# Nanobody design against an Aurantiacibacter winged helix DNA-binding protein

Target sequence: MAKNNDRLGRMFGDAYELWQRETYGGLAADGMSDIRPAHSPVFRHISARGSRVVDLAQLAGMTKQSMAYLVNSLAEAGYVQVESDPQDGRARLVRLTAKGEQADKTLASRSRAFEARVQHSIGAERMEDLKSLVAAVLDAHGGDLDR

Starting nanobody, numbered sequentially along the chain: EVQLQASGGGLVQAGGSLRLSCAASGRTSSYYAMAWFRQAPGKEREFVTAISWLGAQISYTDSVKGRFTISRDNAKNTVYLEMNSLKPEDTAVYYCATGQGYGRRLMRMEAAYDYWGQGTQVTVSS

In silico complex, binder last:
């Protein structure tokens, strides 16, 4: 990609990296130095009642092996626990621990705080327009992720 | 928090028609997908149909294609399911759901939907 190009893909990439810094940056001060942006697919998709690893992988567009690696990393750090699914003992169910729930809440709070700062800078109407335009792109073209 | 209210179920004879509605309230966003799932007695809940935020992507399970039509009215935060040529095997509790399911495969997964209605009973007699 050209370095000085204002192509939309570059702009989305730079904006996403900014969002990641604002959300994950500084977690060491909160005692969560072992959470990194790479763990985002687990936190984004995990359900309050627990999630199967295969479902998390599919939601995140990842292989089961890659998702299992992230889940195991978080389990070793104490943010999730992995257990047999009571409905299917061959399936692995992933749940947030109390530590994981606090991390999830901190990440959500930081994300909301960054969004509020952006809204303060560009105004509520422009913020709503931005969200609507991104959603419209995904609505029209996001199905390609299944192919 | 989003609350979903499904309505329009009832008893109908085979070959008949029903129209289900699902109204969303609370923290409403018009850029989420809406879906219908159903659960017959003694069976697992199954995907029926889903529609993306602007309707650019619509998916139906094979057994309802040509008989069921999903639509949405974003001004009212409501999704509709027109059910025609109903069969006894369509008997189930119908649940509506919402979430960020914008791919065909993702729209069919229960795991893609964050909020669920309590359901409405559809009974098709022979």

All structures and binding effects described here come from computer prediction, not from laboratory measurement.

## 1. L54I+G103T

Is L54I+G103T predicted to bind more strongly or more weakly than the working design, here the starting nanobody? Neither: it is about on par, and the starting design stays.

In CDR2, Ile54 keeps the backbone hydrogen bond that Leu54 makes to the target's Asp139 but no longer reaches Ala136. The binder's Ala56 also loses its backbone bond to Asp139. In exchange, CDR3's Thr103 rests against the target's Gly142, which glycine only grazes, and the binder's Tyr31 gains a hydrogen bond to Glu128. These gains and losses may cancel.

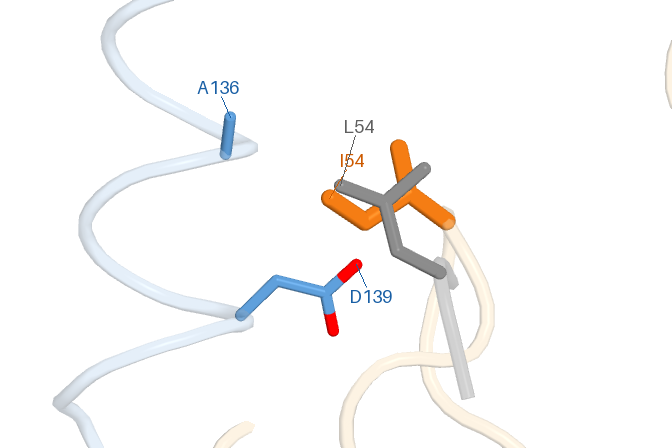
L54I beside the target's Ala136 and Asp139, with the old side chain gray, the new one orange and target residues blue. Here and below, any dashes link polar atoms that lie close in one sampled model; the text goes by what most predictions agree on, which may be fewer bonds.

## 2. R104L+R105K+A111L

Is R104L+R105K+A111L bad news for predicted binding? Yes, very bad news, and the changes are dropped.

All three lie in CDR3. In the working design, Arg104 has no lasting contact, Arg105 lies against the target's Gln58 and forms a salt bridge with Asp146, and Ala111 touches Asp55. Lysine keeps the charge but has less reach than arginine, and leucine may crowd the space alanine occupies. The mutant cannot be placed reliably on the target, so these explanations remain guesses.

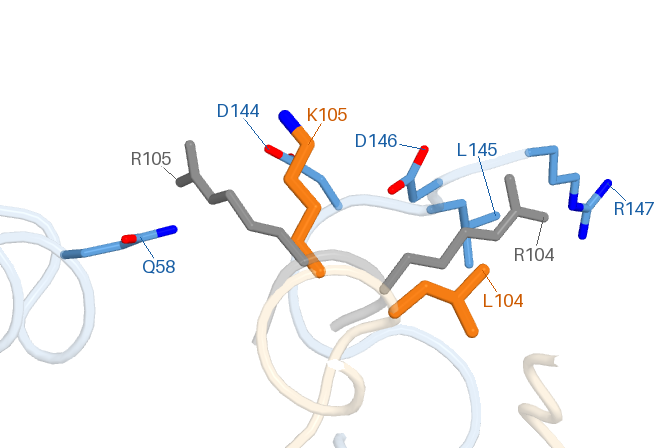
R105K and R104L, shown with the target's Gln58 and Asp144 through Arg147.

## 3. G103L+R104D

True or false: G103L+R104D is predicted to favor binding. False; binding looks essentially unaffected, and the working design stands.

The binder's Leu103 only brushes the target's Gly142, much as glycine does. Asp104 adds a hydrogen bond to Gly142 that Arg104 lacks, but it joins backbone to backbone and does not use the new side chain. This part of CDR3 seems to tolerate both added bulk and a reversed charge.

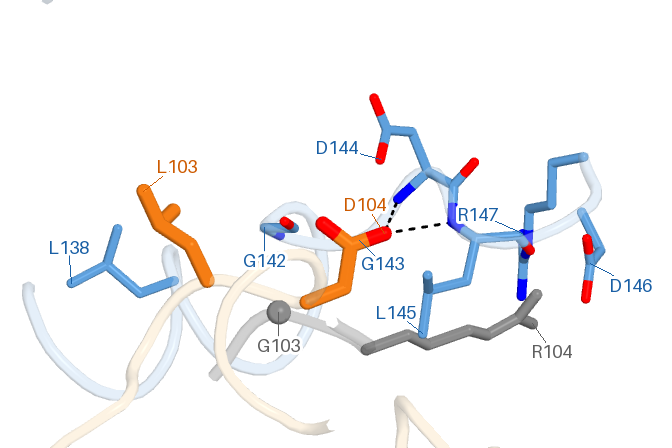
R104D and G103L, shown with the target's Leu138 and Gly142 through Arg147.

## 4. G55S+R105Y

Does the model make G55S+R105Y a better, worse or equivalent binder? A worse one, so it is set aside.

CDR2's Ser55 hydrogen-bonds to the target's Asp139, which glycine hardly touches. CDR3's Tyr105 hydrogen-bonds to the target's Gln58 and meets Gly143, but an uncharged ring cannot preserve the salt bridge to Asp146. The nanobody also shifts: its Trp53 loses Ala135 and the backbone bond to Asp139, while its Leu54 slides from Ala136 to Ala135. The new bonds apparently fail to repay that disruption.

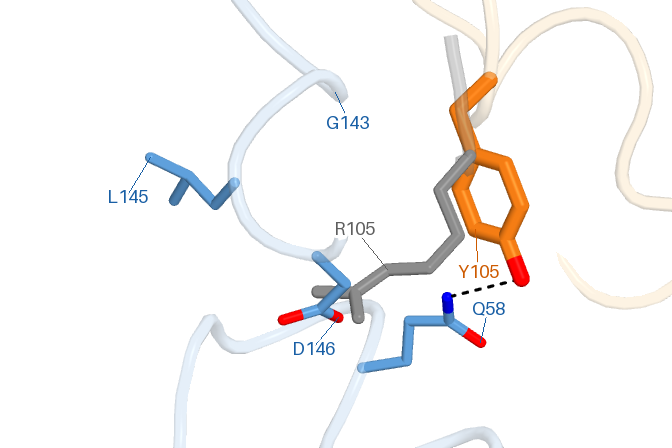
R105Y with the target's Gln58, Gly143, Leu145 and Asp146.

## 5. S29V+S30N+W53Y

Does S29V+S30N+W53Y reduce predicted affinity? No, affinity seems to increase, and this mutant becomes the working design.

CDR1 positions 29 and 30 make no stable target contact before or after. In CDR2, Tyr53 keeps the backbone bond to the target's Asp139 but gives up tryptophan's packing against Ser132 and Ala135. These contacts do not explain the gain. A smaller ring might let the neighboring loops settle against the helix, but no single change can take the credit.

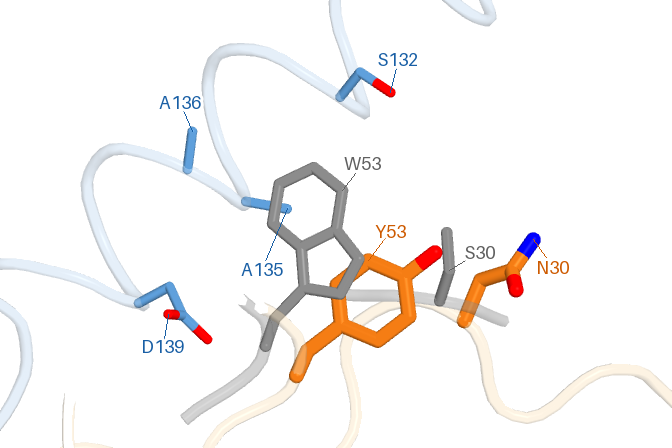
W53Y and S30N, shown with the target's Ser132, Ala135, Ala136 and Asp139.

## 6. Y31P+R108Q

Is Y31P+R108Q expected to be a stronger or weaker binder than the new working design? Weaker, and neither change is kept.

CDR1's Tyr31 lies along a target helix, touching Lys131 and Ala135 and hydrogen-bonding to Glu128. Proline has neither the reach nor the hydroxyl, and retains only Ala135. CDR3 position 108 stays clear of the target as either arginine or glutamine, so losing the tyrosine is the likelier cause.

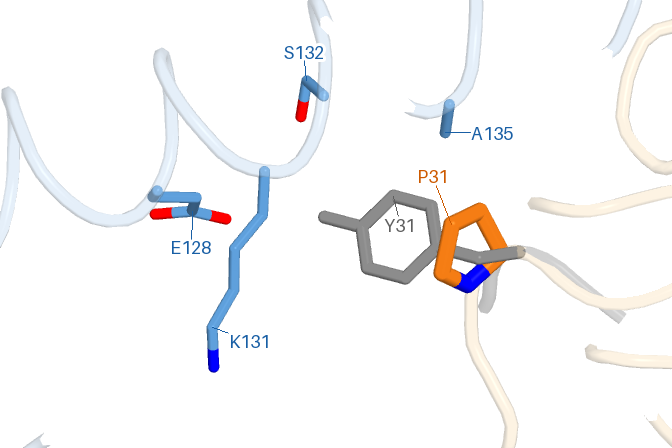
Y31P with the target's Glu128, Lys131, Ser132 and Ala135.

## 7. G103F+A111V+Y113F

Would G103F+A111V+Y113F be bad news for the modelled binding? Yes, and the working design stays.

In CDR3, Phe103 trades glycine's backbone bond with the target's Gly142 for contact with Arg44. Val111 touches the target's Leu59 as well as Asp55, while Phe113 loses tyrosine's faint contact with Arg49. The nanobody moves, bringing its Gln57 and Ser59 to the target's Leu145 and taking its Met109 off Leu59. The added bulk may push it into a poorer fit.

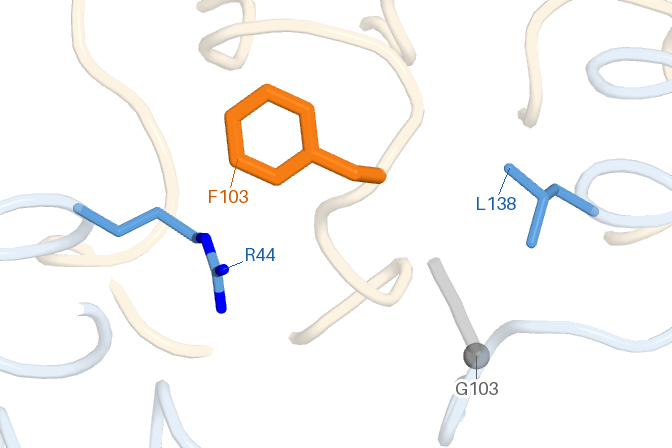
G103F with the target's Arg44 and Leu138, the old binder overlaid on the new pose.

## 8. M109T+D114Q

True or false: the model expects M109T+D114Q to favor binding. False; it strongly disfavors binding and is discarded.

CDR3's Met109 spreads its long, flexible side chain across the target's Asp55, Gln58 and Leu59. Short, branched threonine only skims Gln58, although the binder's Leu106 now reaches that residue. Binder position 114 has no lasting contact in either form. The lost methionine packing probably accounts for the drop, though it is not tested alone.

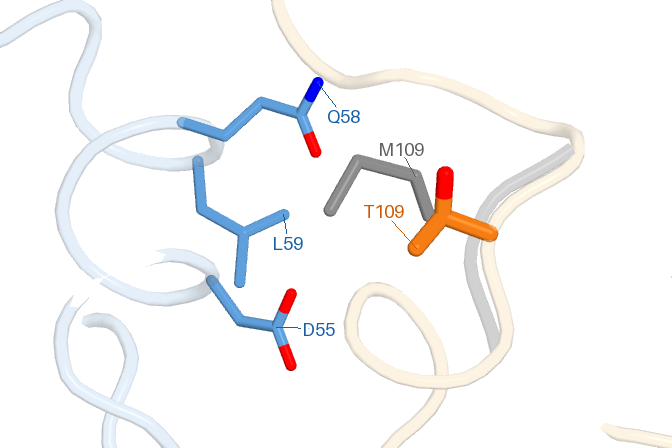
M109T with the target's Asp55, Gln58 and Leu59.

## 9. Q57S+A111S

How does Q57S+A111S fare in the prediction: better, worse or equivalent? Worse, so the working design remains.

CDR2's Gln57 reaches the backbone of the target's Asp139 with a hydrogen bond, which serine seems too short to make. CDR3's Ser111 keeps alanine's contact with the target's Asp55 and adds a hydrogen bond. That need not be a net gain, since both polar groups must give up bonds to water.

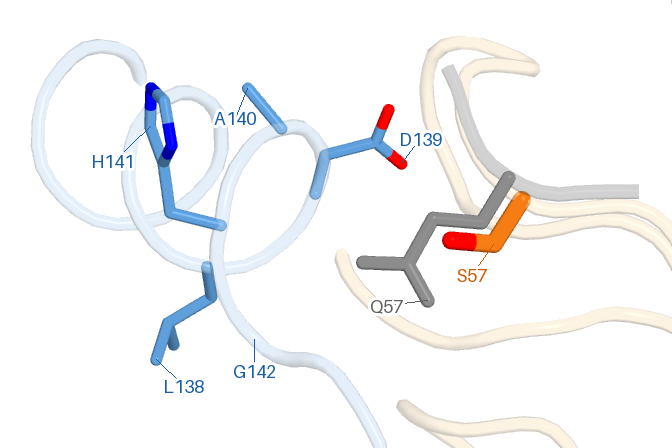
Q57S beside the target's Leu138 through Gly142.

## 10. M34T+A56G+A111S

Does M34T+A56G+A111S lower the computed affinity? Yes, affinity seems to fall, and the changes are left behind.

CDR2's Gly56 retains the backbone bond to the target's Asp139 but, lacking alanine's methyl group, no longer nestles against Asp139 and Ala140. Ser111 again hydrogen-bonds to the target's Asp55. CDR1 position 34 is away from the interface, though threonine there could alter the loop's support. Any of the three might contribute.

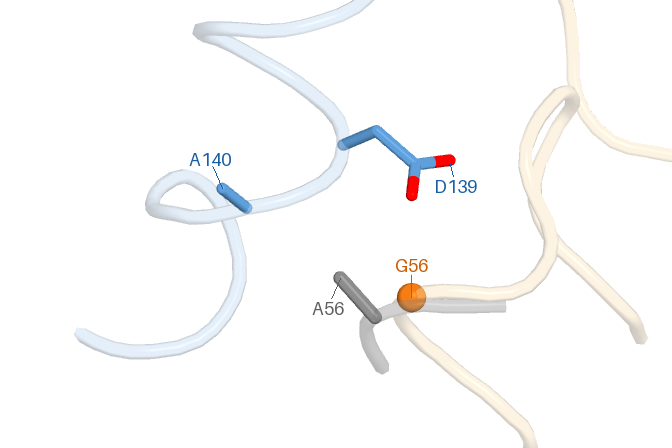
A56G with the target's Asp139 and Ala140.

## 11. T28S+G101V

Is T28S+G101V a stronger or weaker binder in the model? Stronger, and both changes enter the working design.

Neither position 28 in CDR1 nor position 101 in CDR3 holds a contact with the target before or after, so direct contacts offer no explanation. Valine restricts the backbone more than glycine and might steady CDR3 next to Tyr102, which touches the target's Leu138 and Gly142. The serine could matter too.

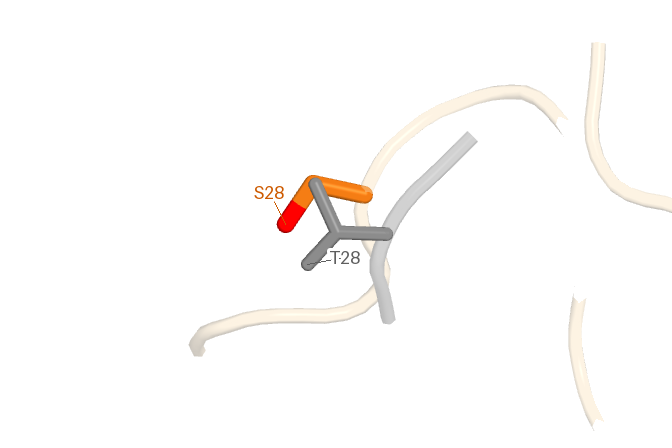
T28S, with no target residue near enough to be drawn.

## 12. Y32N+A56S+R108Q

Is Y32N+A56S+R108Q bad news for expected binding? No, it is neither good nor bad, and the working design is retained.

CDR2's Ser56 keeps alanine's packing and backbone bond with the target's Asp139, and adds a side-chain hydrogen bond. The binder's Gly103 gains a backbone bond to Gly142, while its positions 32 and 108 remain out of contact. Serine appears to fit at 56, but the extra bonds bring no evident overall benefit.

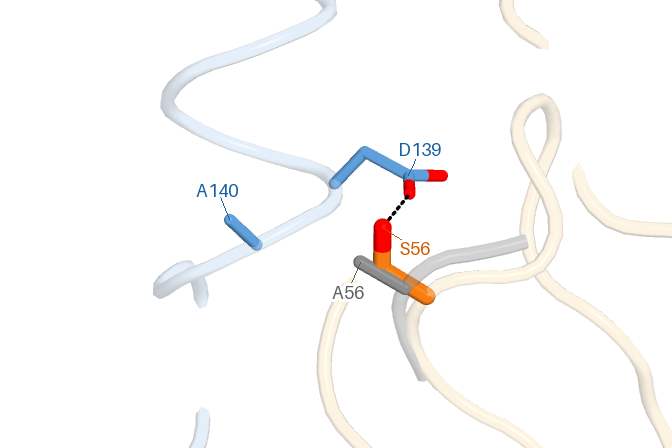
A56S with the target's Asp139 and Ala140.

## 13. Y31E+L54N+G103T

True or false: Y31E+L54N+G103T should favor binding, according to the prediction. False; it disfavors binding by a wide margin and is rejected.

Glu31 only grazes the target's Lys131, losing tyrosine's bond to Glu128, whose charge may repel it, and its packing along the helix. Polar Asn54 loses leucine's hold on the target's Ala136 and Asp139. Thr103 touches the target's Leu138 instead of the loop beyond it. The nanobody shifts, and its Ser52, Tyr53 and Ala56 all lose their bonds to Asp139. G103T is tolerated in mutant 1, which points toward the other two changes.

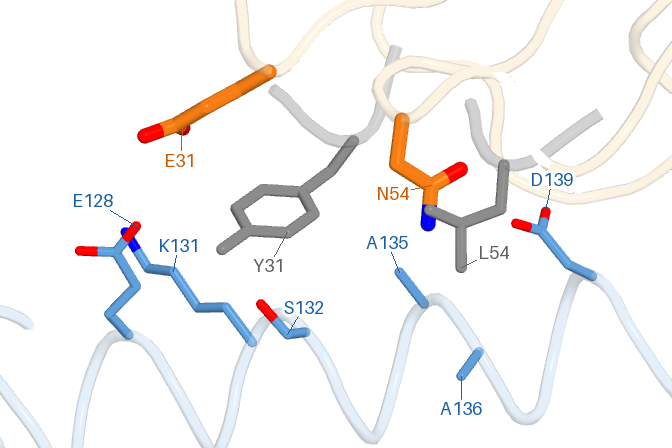
Y31E and L54N with the target's Glu128, Lys131, Ser132, Ala135, Ala136 and Asp139.

## 14. G55D+G103S+R104Y

Is G55D+G103S+R104Y computed to be a better, worse or equivalent binder? Worse, and it is not carried forward.

The binder's new Asp55 loses glycine's backbone bond to the target's Asp139, perhaps because like charges repel. In CDR3, Ser103 and Tyr104 turn faint contacts into packing against the target's Leu145 and Gly143 respectively. Both hydrogen-bond to Asp146, as does the backbone of the binder's Arg105. Meanwhile the binder's Gln57 switches a bond from Gly142 to Leu138, and its Tyr102 leaves Asp139. Gripping the target's tail seems a poor trade for loosening Asp139.

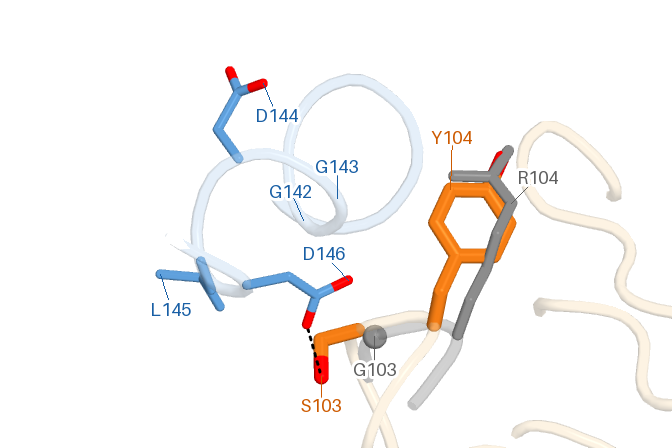
G103S and R104Y beside the target's Gly142 through Asp146.

## 15. V101G+A111S

Does V101G+A111S reduce modelled affinity? Yes, affinity seems to decrease, so the working design is unchanged.

Binder position 101 returns to glycine, still without target contact. Ser111 only brushes the target's Asp55 and Leu59, whereas alanine sits against Asp55. The result fits a steadying role for Val101, but every mutant with A111S fares worse, so the two effects cannot be separated.

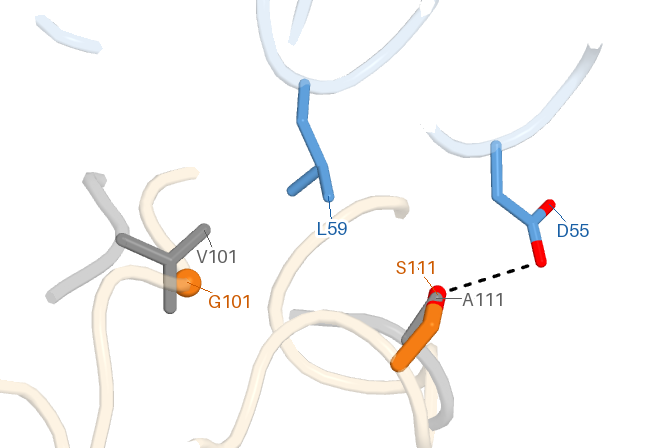
A111S and V101G, shown with the target's Asp55 and Leu59.

## What the target asks of a binder

The best design is mutant 11, carrying T28S+S29V+S30N+W53Y+G101V. It is predicted to bind far better than the start, with moderate confidence in its interface.

Final sequence: EVQLQASGGGLVQAGGSLRLSCAASGRSVNYYAMAWFRQAPGKEREFVTAISYLGAQISYTDSVKGRFTISRDNAKNTVYLEMNSLKPEDTAVYYCATGQVYGRRLMRMEAAYDYWGQGTQVTVSS

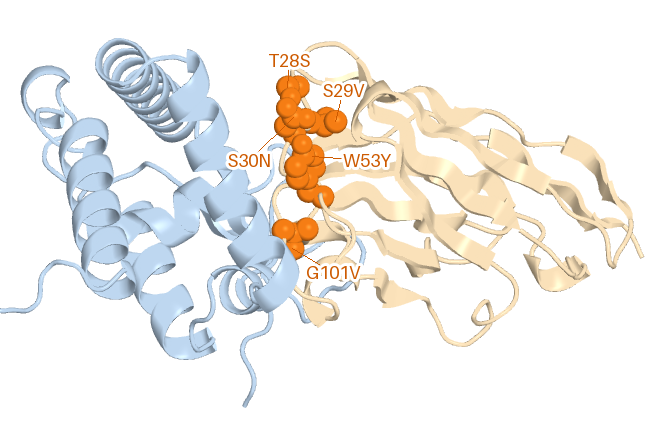
The whole final complex, with the target pale blue, the binder pale orange and side chains that differ from the start as orange spheres.

The predictions favor a CDR2 wrapped around the target's Asp139, bonded through Ser52, Gln57 and the backbone of residues 53 to 56. They favor hydrophobic leucine or isoleucine at binder position 54, glycine at 55, small alanine or serine at 56, and glutamine's reach at 57.

Elsewhere, the binder's Tyr31 supplies a ring and hydroxyl for the target helix from Glu128 to Ala135, and its Tyr102 covers Leu138, Asp139 and Gly142. The target's Asp55, Gln58 and Leu59 patch appears to suit a long nonpolar Met109 with a small Ala111 alongside. Both mutants that replace the binder's Arg105, which finally bonds to Asp144 through its backbone, fare worse.

The predictions argue against shortening binder residues 31, 57 or 109, placing negative charge beside the target's Glu128 or Asp139, and adding hydrogen bonds at the expense of the existing fit. Since these lessons come from combined changes, each is an inference. Both improvements include changes outside the contact surface, so loop support may matter as well.